The target is a bacterial protein-tyrosine-phosphatase.

Target sequence: MLKILFLCHGNICRSPMAEYIMKELVKREDVADDWEIESAAVSREEIGNPVYPPARRKLLEQGIPCGQHAARQMTRADYDRFDLLIGMDRSNLRTMQRICGGDPDGKLYLLLDFTDRQGKEVADPWYTGDFDVVWEDLLEGCQALLREYR

Starting binder: MSLEERLREKIREGKLTPEDAKEAYRYALRKAEEGEIEILPEDKEWMERALRKLEEALERGDEEIARGAAKNIGMALNYLRGGPPDYYEELLRR

The predicted pose of the binder on its target:
């Protein structure tokens, strides 16, 4: 069982999109029982909110089921529970390190570091407005995760 | 100066407040109720939820929740500019 937690600032765009994309990918590969996939925020700003409507519409447009979602903030306990904690940008990683008290077990990752684009970030679609680019980046990262750990 | 123009000026100056966001949500929702603009049902529900959360956070003094709710005014401003959800990306880049 591989346990993955996707993180972004508010848990309404990038991280829930990654969660639903990854769930669909592992389902299509018939390995879903080997994976536990969740998402959370590094902030409290959006706690309780569902997926942001433009992000939800992008998922549905691409044929990815979007379940019920309520944004939550990560806790230090998540560090112990999950095998990989994956942020979208370096600001996420810095906050994740602060919440977890460091990264002694080497569990904190940047999503696109699993791809050939190491060091690149998944831009916050709140600022860009471009949900096509976010979709492409998240799909690439999730496909790389599947290849690495299937 | 219209509400939308005034709020855009505040964003450019870095002076947008949670109270400004509350005003924007209320205005957009009222314009939809009056039939002057059309808001997608899912976006309307989002804005209504955001407004309630913002009002509650302001009442409690929860600045982090209030900032989160206020950051989402871009949806309201896009609708007030006369469009369905073609997001106003330049306004939201900050």
């Amino acid at each position: 069982m591989l346990k993955i937690l996707f993180l972004c600032h508010g848990n309404i765009c990038r991280s829930p999109m990654a969660e639903y994309i990854m769930k669909e990918l592992v389902k299509r590969e018939d390995v879903a029982d080997d994976w536990e996939i969740e998402s959370a925020a590094v902030s409290r700003e959006e706690i309780g909110n569902p997926v942001y409507p433009p992000a939800r519409r992008k998922l549905l447009e691409q044929g990815i089921p979007c379940g019920q979602h309520a944004a939550r903030q990560m806790t230090r306990a998540d560090y112990d529970r999950f095998d990989l904690l994956i942020g979208m940008d370096r600001s996420n990683l810095r906050t994740m390190q602060r919440i977890c008290g460091g990264d002694p077990d080497g569990k904190l990752y940047l999503l696109l570091d699993f791809t050939d684009r190491q060091g690149k970030e998944v831009a916050d679609p709140w600022y860009t407005g471009d949900f096509d680019v976010v979709w492409e980046d998240l799909l690439e990262g999730c496909q790389a995760l599947l290849r690495e750990y299937r | 100066m219209s509400l939308e123009e005034r709020l855009r000026e505040k964003i450019r100056e870095g002076k947008l407040t949670p109270e400004d966001a509350k005003e924007a949500y209320r205005y957009a929702l009222r314009k939809a109720e009056e039939g002057e603009i059309e808001i997608l049902p899912e976006d309307k529900e989002w804005m209504e939820r955001a407004l309630r959360k913002l009002e509650e956070a302001l009442e409690r003094g929860d600045e982090e929740i209030a900032r989160g709710a206020a950051k989402n005014i871009g949806m309201a401003l896009n609708y007030l500019r006369g469009g369905p959800p073609d997001y106003y990306e330049e306004l939201l880049r900050r």

All structures and binding outcomes here are predicted from computer models, not measured.

Problem: What does Arg49Val+Lys71Arg do to the starting binder?

Solution: The modelled interaction gets weaker. In binder helix 3, Arg49 rests against target Pro50, whereas the shorter valine only grazes target Asn49. In helix 4, Arg71 preserves lysine's salt bridge to target Glu45 and its packing on target Trp126, so position 49 is the likelier cause. The starting binder remains the baseline.

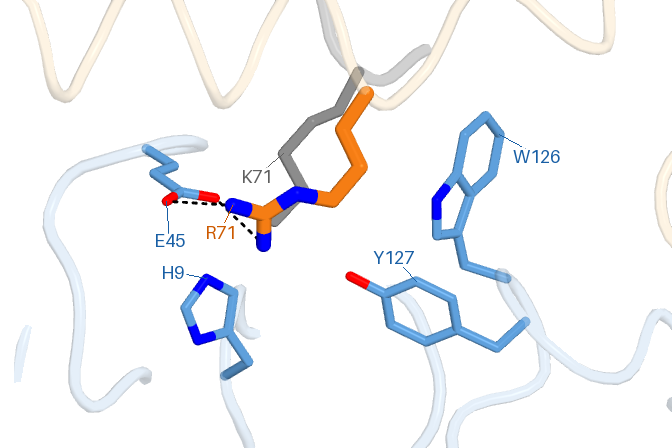
Lys71Arg near target Glu45 and Trp126, with the old side chain gray, the new one orange and target residues blue. Dashes in these pictures mark polar contacts in a single prediction; only those that persist from model to model count as bonds in the text.

Problem: How does Gly68Lys+Tyr87Gly fare?

Solution: It is predicted to be severely damaging, with no reliable docking. Binder Gly68 lies beside target Glu45 and Glu46, where lysine suits the charge but may not fit. Glycine at 87 also removes a helix 5 ring that packs on target Pro54.

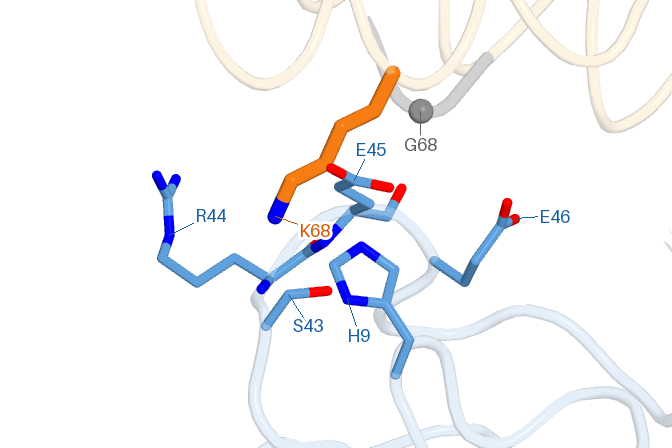
Gly68Lys, overlaid on the baseline pose, near target Glu45 and Glu46.

Problem: What about Glu42Trp+Ala69Phe?

Solution: The predicted effect is strongly negative, and the binder's placement becomes uncertain. Its Glu42 forms salt bridges with target Arg56 and Arg57, which neutral tryptophan cannot do. Phenylalanine adds bulk where binder Ala69 just brushes target Glu45.

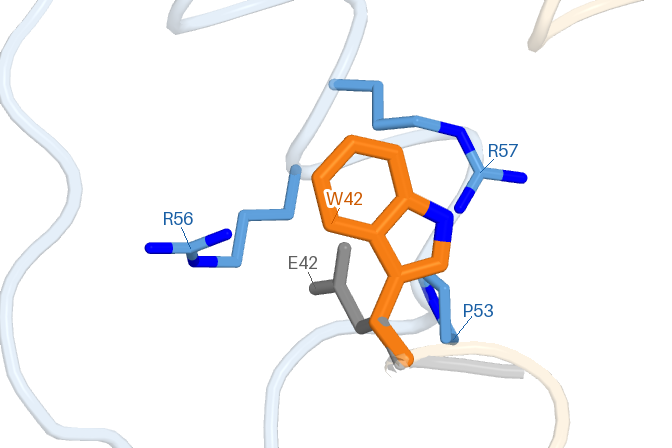
Glu42Trp, overlaid on the baseline pose, near target Pro53, Arg56 and Arg57.

Problem: What follows from Trp46Thr+Ile65Tyr?

Solution: A large predicted loss, with no dependable pose. Binder Trp46 spreads across target Ile12, Asn49, Pro50, Tyr52 and Pro53, a patch threonine is probably too small to cover. Tyrosine may also disturb the fit of binder Ile65 against target Arg44 and Glu45.

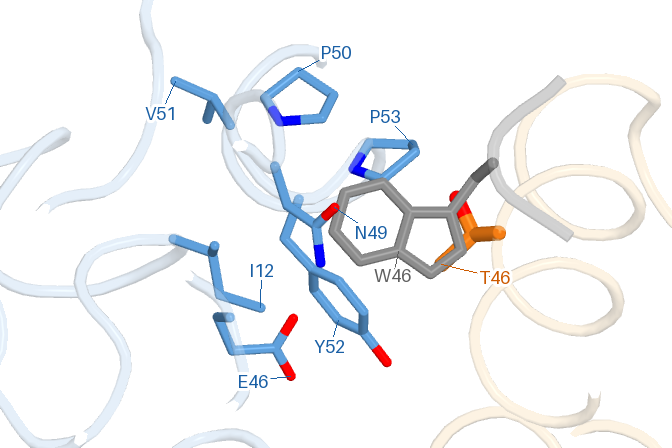
Trp46Thr beside target Ile12, Pro50, Tyr52 and Pro53.

Problem: How does Glu64Met+Lys71Gln compare with the baseline?

Solution: It is computed to be unfavorable. Binder Glu64 holds target Arg44 by a salt bridge and a hydrogen bond to its backbone, while methionine hardly reaches it. Gln71 trades the salt bridge to target Glu45 for hydrogen bonds with target His9 and Trp126, and binder Ile73 now meets that tryptophan. These additions apparently cannot replace the charge pairs.

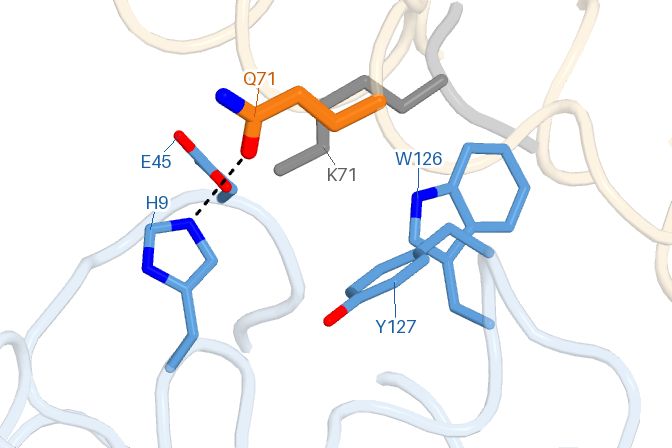
Lys71Gln among target His9, Glu45 and Trp126.

Problem: What happens with Asn72Met+Met75Trp?

Solution: The modelled interaction gets much weaker, and no trustworthy pose emerges. In helix 4, binder Asn72 lightly touches target Glu46, Tyr52 and Trp126, and Met75 lies on target Tyr52 and Pro53. Lost polarity at 72 or a rigid, bulky ring at 75 could be responsible.

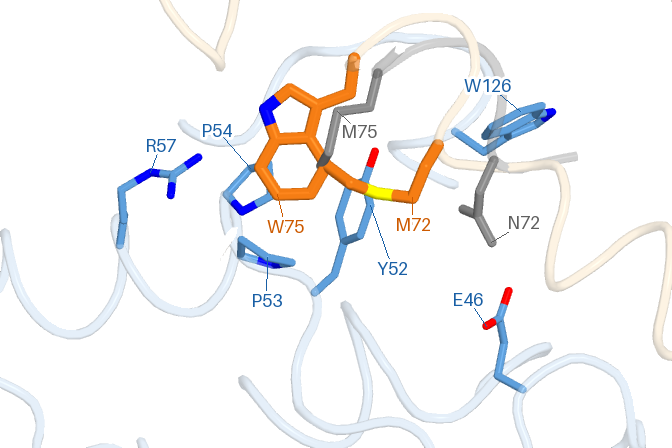
Asn72Met+Met75Trp near target Glu46, Tyr52, Pro53 and Trp126.

Problem: What do the loop substitutions Leu40Phe+Asp62Ala bring?

Solution: They are predicted to be very damaging, leaving the docking unresolved. Binder Leu40 only skims target Arg57, but Asp62 forms a salt bridge with target Arg44. Losing that charge is a plausible cause, though this round cannot separate the substitutions.

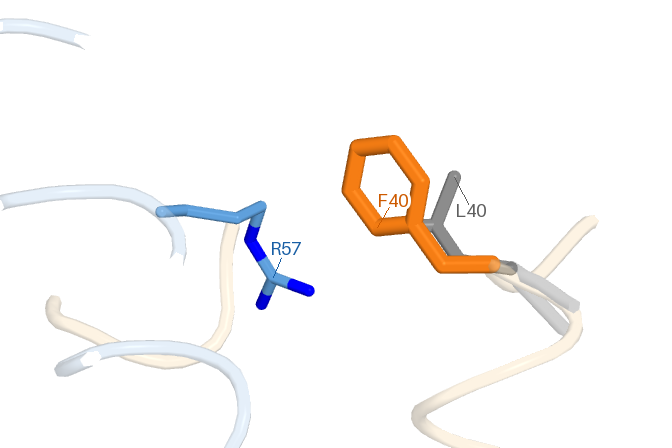
Leu40Phe beside target Arg57.

Problem: Where does Trp46Val+Ala69Gln lead?

Solution: To a steep predicted loss and an uncertain pose. Valine is hydrophobic but, like threonine, lacks the broad ring that binder Trp46 lays over target Pro50, Tyr52 and Pro53. Glutamine at 69 may also crowd target Glu45.

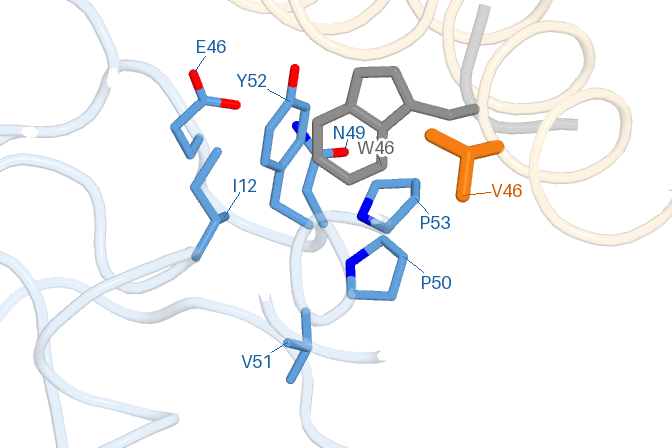
Trp46Val beside target Ile12, Pro50, Tyr52 and Pro53.

Problem: What is the effect of Glu64Gln+Ile65Arg?

Solution: It is computed to be highly unfavorable, with no settled binding mode. Binder Glu64 and Ile65 both contact target Arg44. Neutralizing one and making the other positive could turn attraction into repulsion.

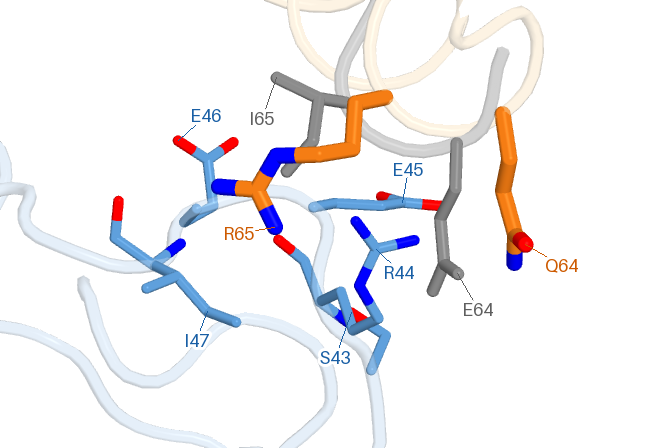
Glu64Gln+Ile65Arg, overlaid on the baseline pose, near target Arg44 and Glu45.

Problem: And Asp62Ser+Met75Lys?

Solution: The predicted effect is sharply negative, and the pose is unreliable. Serine cannot maintain the salt bridge from binder Asp62 to target Arg44. Lysine brings charge to where Met75 covers target Tyr52 and Pro53, a largely nonpolar surface.

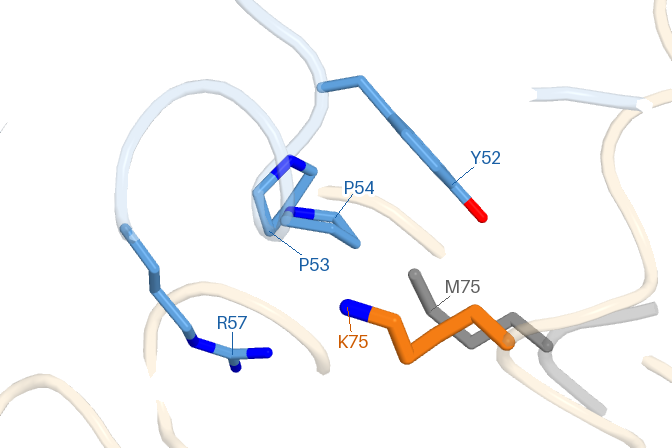
Met75Lys near target Tyr52, Pro53 and Arg57.

Problem: How does Gly68Lys+Leu92Glu turn out?

Solution: The modelled interaction weakens greatly, without a credible pose. Binder Leu92 makes only glancing contact with target Tyr127. This round shares Gly68Lys with an earlier large predicted loss, which suggests crowding beside target Glu45 and Glu46.

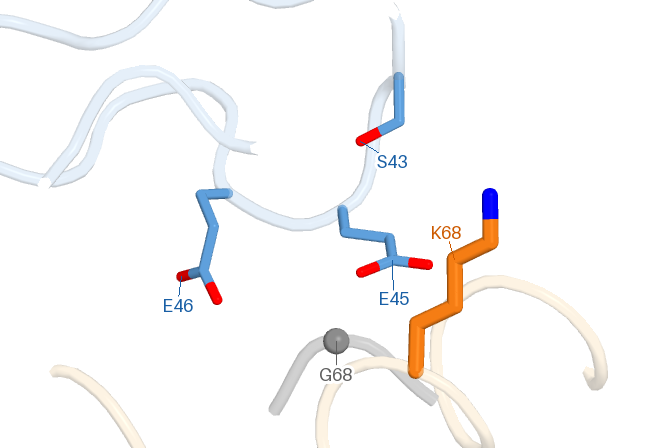
Gly68Lys, overlaid on the baseline pose, near target Ser43, Glu45 and Glu46.

Problem: What comes of Leu40Phe+Gly68Leu?

Solution: This pair is predicted to be damaging, and its docking is doubtful. Both original binder residues touch the target only lightly, Leu40 at Arg57 and Gly68 at Glu45 and Glu46. Leucine is uncharged, so size may be the difficulty at 68, although Phe40 could contribute.

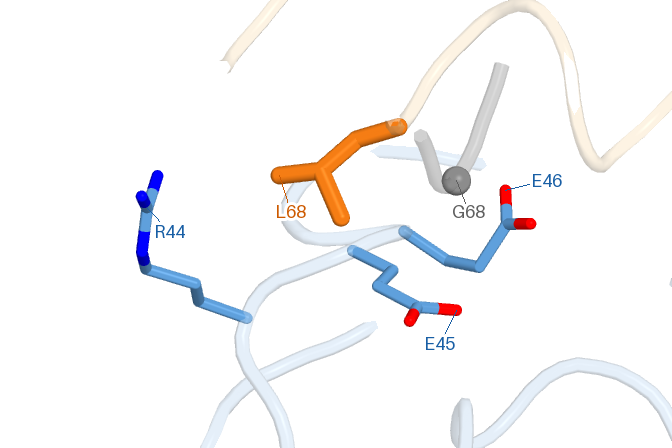
Gly68Leu near target Arg44, Glu45 and Glu46.

Problem: What does Glu38Lys+Lys71Arg do?

Solution: It is predicted to be advantageous and becomes the baseline. Binder Arg71 keeps the contacts with target Glu45 and Trp126, and its broad guanidinium group adds packing and a hydrogen bond with target His9. Binder Ile11 also meets target Tyr127. Loop position 38 has no lasting target contact before or after, but arginine cannot take sole credit, since it also appears in the first round's predicted loss.

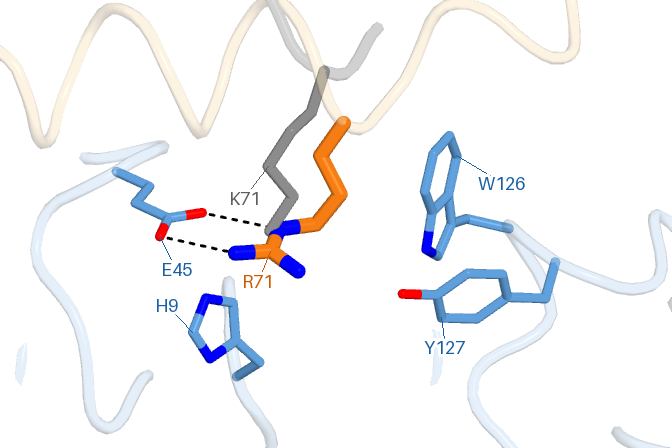
Lys71Arg among target His9, Glu45, Trp126 and Tyr127.

Problem: How does Asp62Trp+Tyr87Lys fare on this baseline?

Solution: The predicted effect is negative. Binder Trp62 gives up the salt bridge to target Arg44, and neighboring Glu64 and Ile65 lose some contact too. Tyr87, now lying against target Arg57 and Glu61, becomes a lysine paired with target Asp132. That pairing and extra contact with target Trp126 seem insufficient compensation.

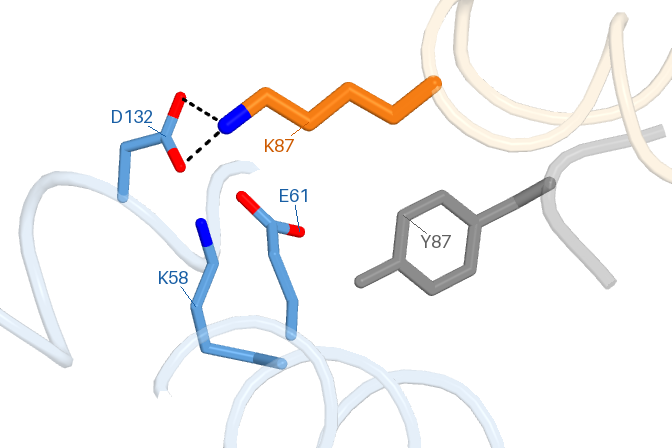
Tyr87Lys, with the old binder overlaid on the new pose, near target Lys58, Glu61 and Asp132.

Problem: What about Gly68Ala+Ala76Tyr?

Solution: The modelled interaction gets stronger, and both substitutions join the baseline. Binder Ala68 nestles against target Glu45, apparently small enough for this spot, and alanine generally favors a helix more than glycine does. Tyr76 reaches target Tyr52 and Pro53, where alanine made no stable contact. The binder shifts, bringing Met75 onto target Trp126 and Tyr79 onto target Pro54. Its Ile11 leaves target Tyr127, Arg71 stops packing on target His9, and Glu64 loses its hydrogen bond to the backbone of target Arg44.

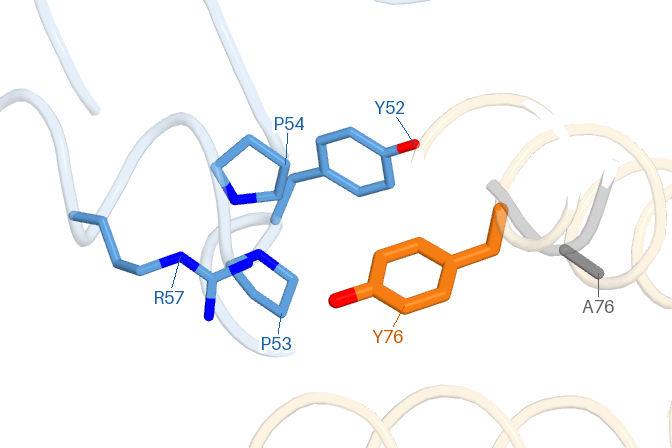
Ala76Tyr, with the old binder overlaid on the new pose, near target Tyr52 and Pro53.

Problem: What follows from Asn72His+Gly74Thr?

Solution: A predicted gain, so both are carried forward. Binder Asn72 by now hydrogen-bonds to target Glu46 and packs on target Trp126. Histidine keeps both, adds a hydrogen bond to Trp126 and leans on target Tyr52, suggesting that a polar ring suits this mixed site. Thr74 only brushes those aromatic residues, and its share is unknown. As the pose shifts, binder Met75 moves from target Trp126 to Pro53, and Tyr76 leaves target Tyr52 and Pro53.

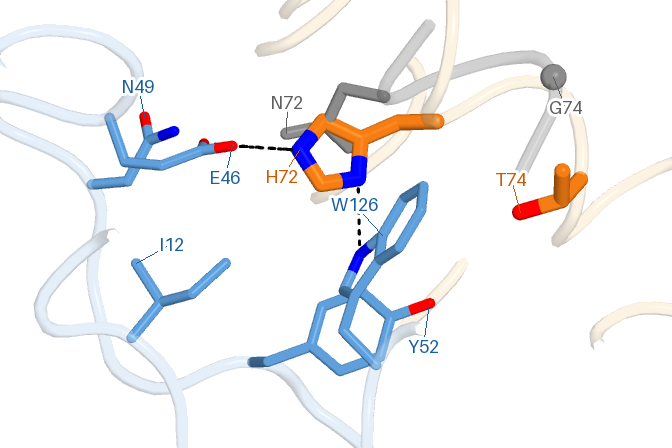
Asn72His+Gly74Thr near target Glu46, Tyr52 and Trp126.

Problem: How does Arg30Glu+Gly82Arg compare?

Solution: It is computed to be strongly unfavorable, and the baseline stands. Binder position 30, in helix 2, stays out of steady contact, while loop residue Arg82 gains a hydrogen bond to the backbone of target Gly129. The binder moves, restoring the earlier packing of Met75 and Tyr76. However, Glu64 stops packing on target Arg44, and His72 loses target Tyr52 and its hydrogen bond to target Trp126. These may be the more valuable contacts.

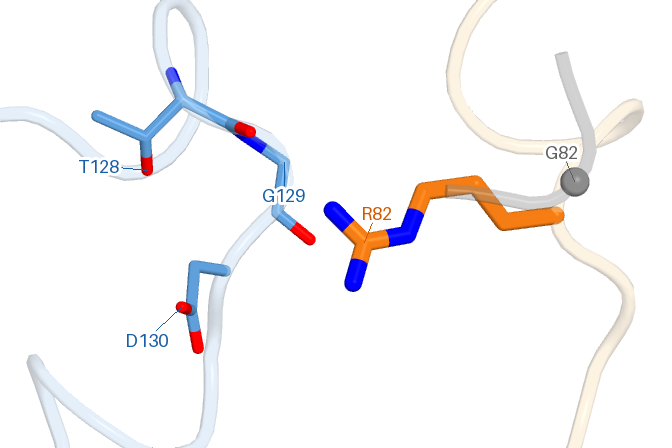
Gly82Arg, with the old binder overlaid on the new pose, near target Thr128, Gly129 and Asp130.

The best design carries Glu38Lys+Gly68Ala+Lys71Arg+Asn72His+Gly74Thr+Ala76Tyr. It has a confidently modelled interface and is predicted to bind far better than the start.

Final binder: MSLEERLREKIREGKLTPEDAKEAYRYALRKAEEGEIKILPEDKEWMERALRKLEEALERGDEEIARAAARHITMYLNYLRGGPPDYYEELLRR

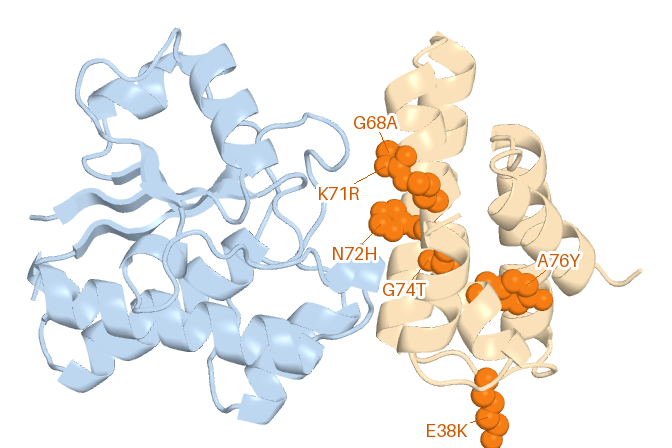
The final complex, with the target pale blue, the binder pale orange and the side chains that differ from the start as orange spheres.

The predictions favor a binder whose helices 3 and 4 cover the target's Pro50, Tyr52 and Pro53, using a broad aromatic at 46, a long side chain at 49 and a flexible, nonpolar methionine at 75. Around that patch they favor matched charges: binder Glu42 and Asp43 facing target Arg56 and Arg57, Asp62 and Glu64 facing target Arg44, and Arg71 facing target Glu45. Binder Ile65 and a small Ala68 pack against the target's Arg44 and Glu45 loop, Lys53 hydrogen-bonds to the backbone of target Ile47, and the polar ring of His72 links target Glu46, Tyr52 and Trp126.

Because substitutions come in pairs, each individual preference is an inference. With that caution, the predictions argue against shrinking Trp46, removing the acids that face the target's arginines, putting long or bulky side chains at 68 or 69, and placing charge or a large ring at 75.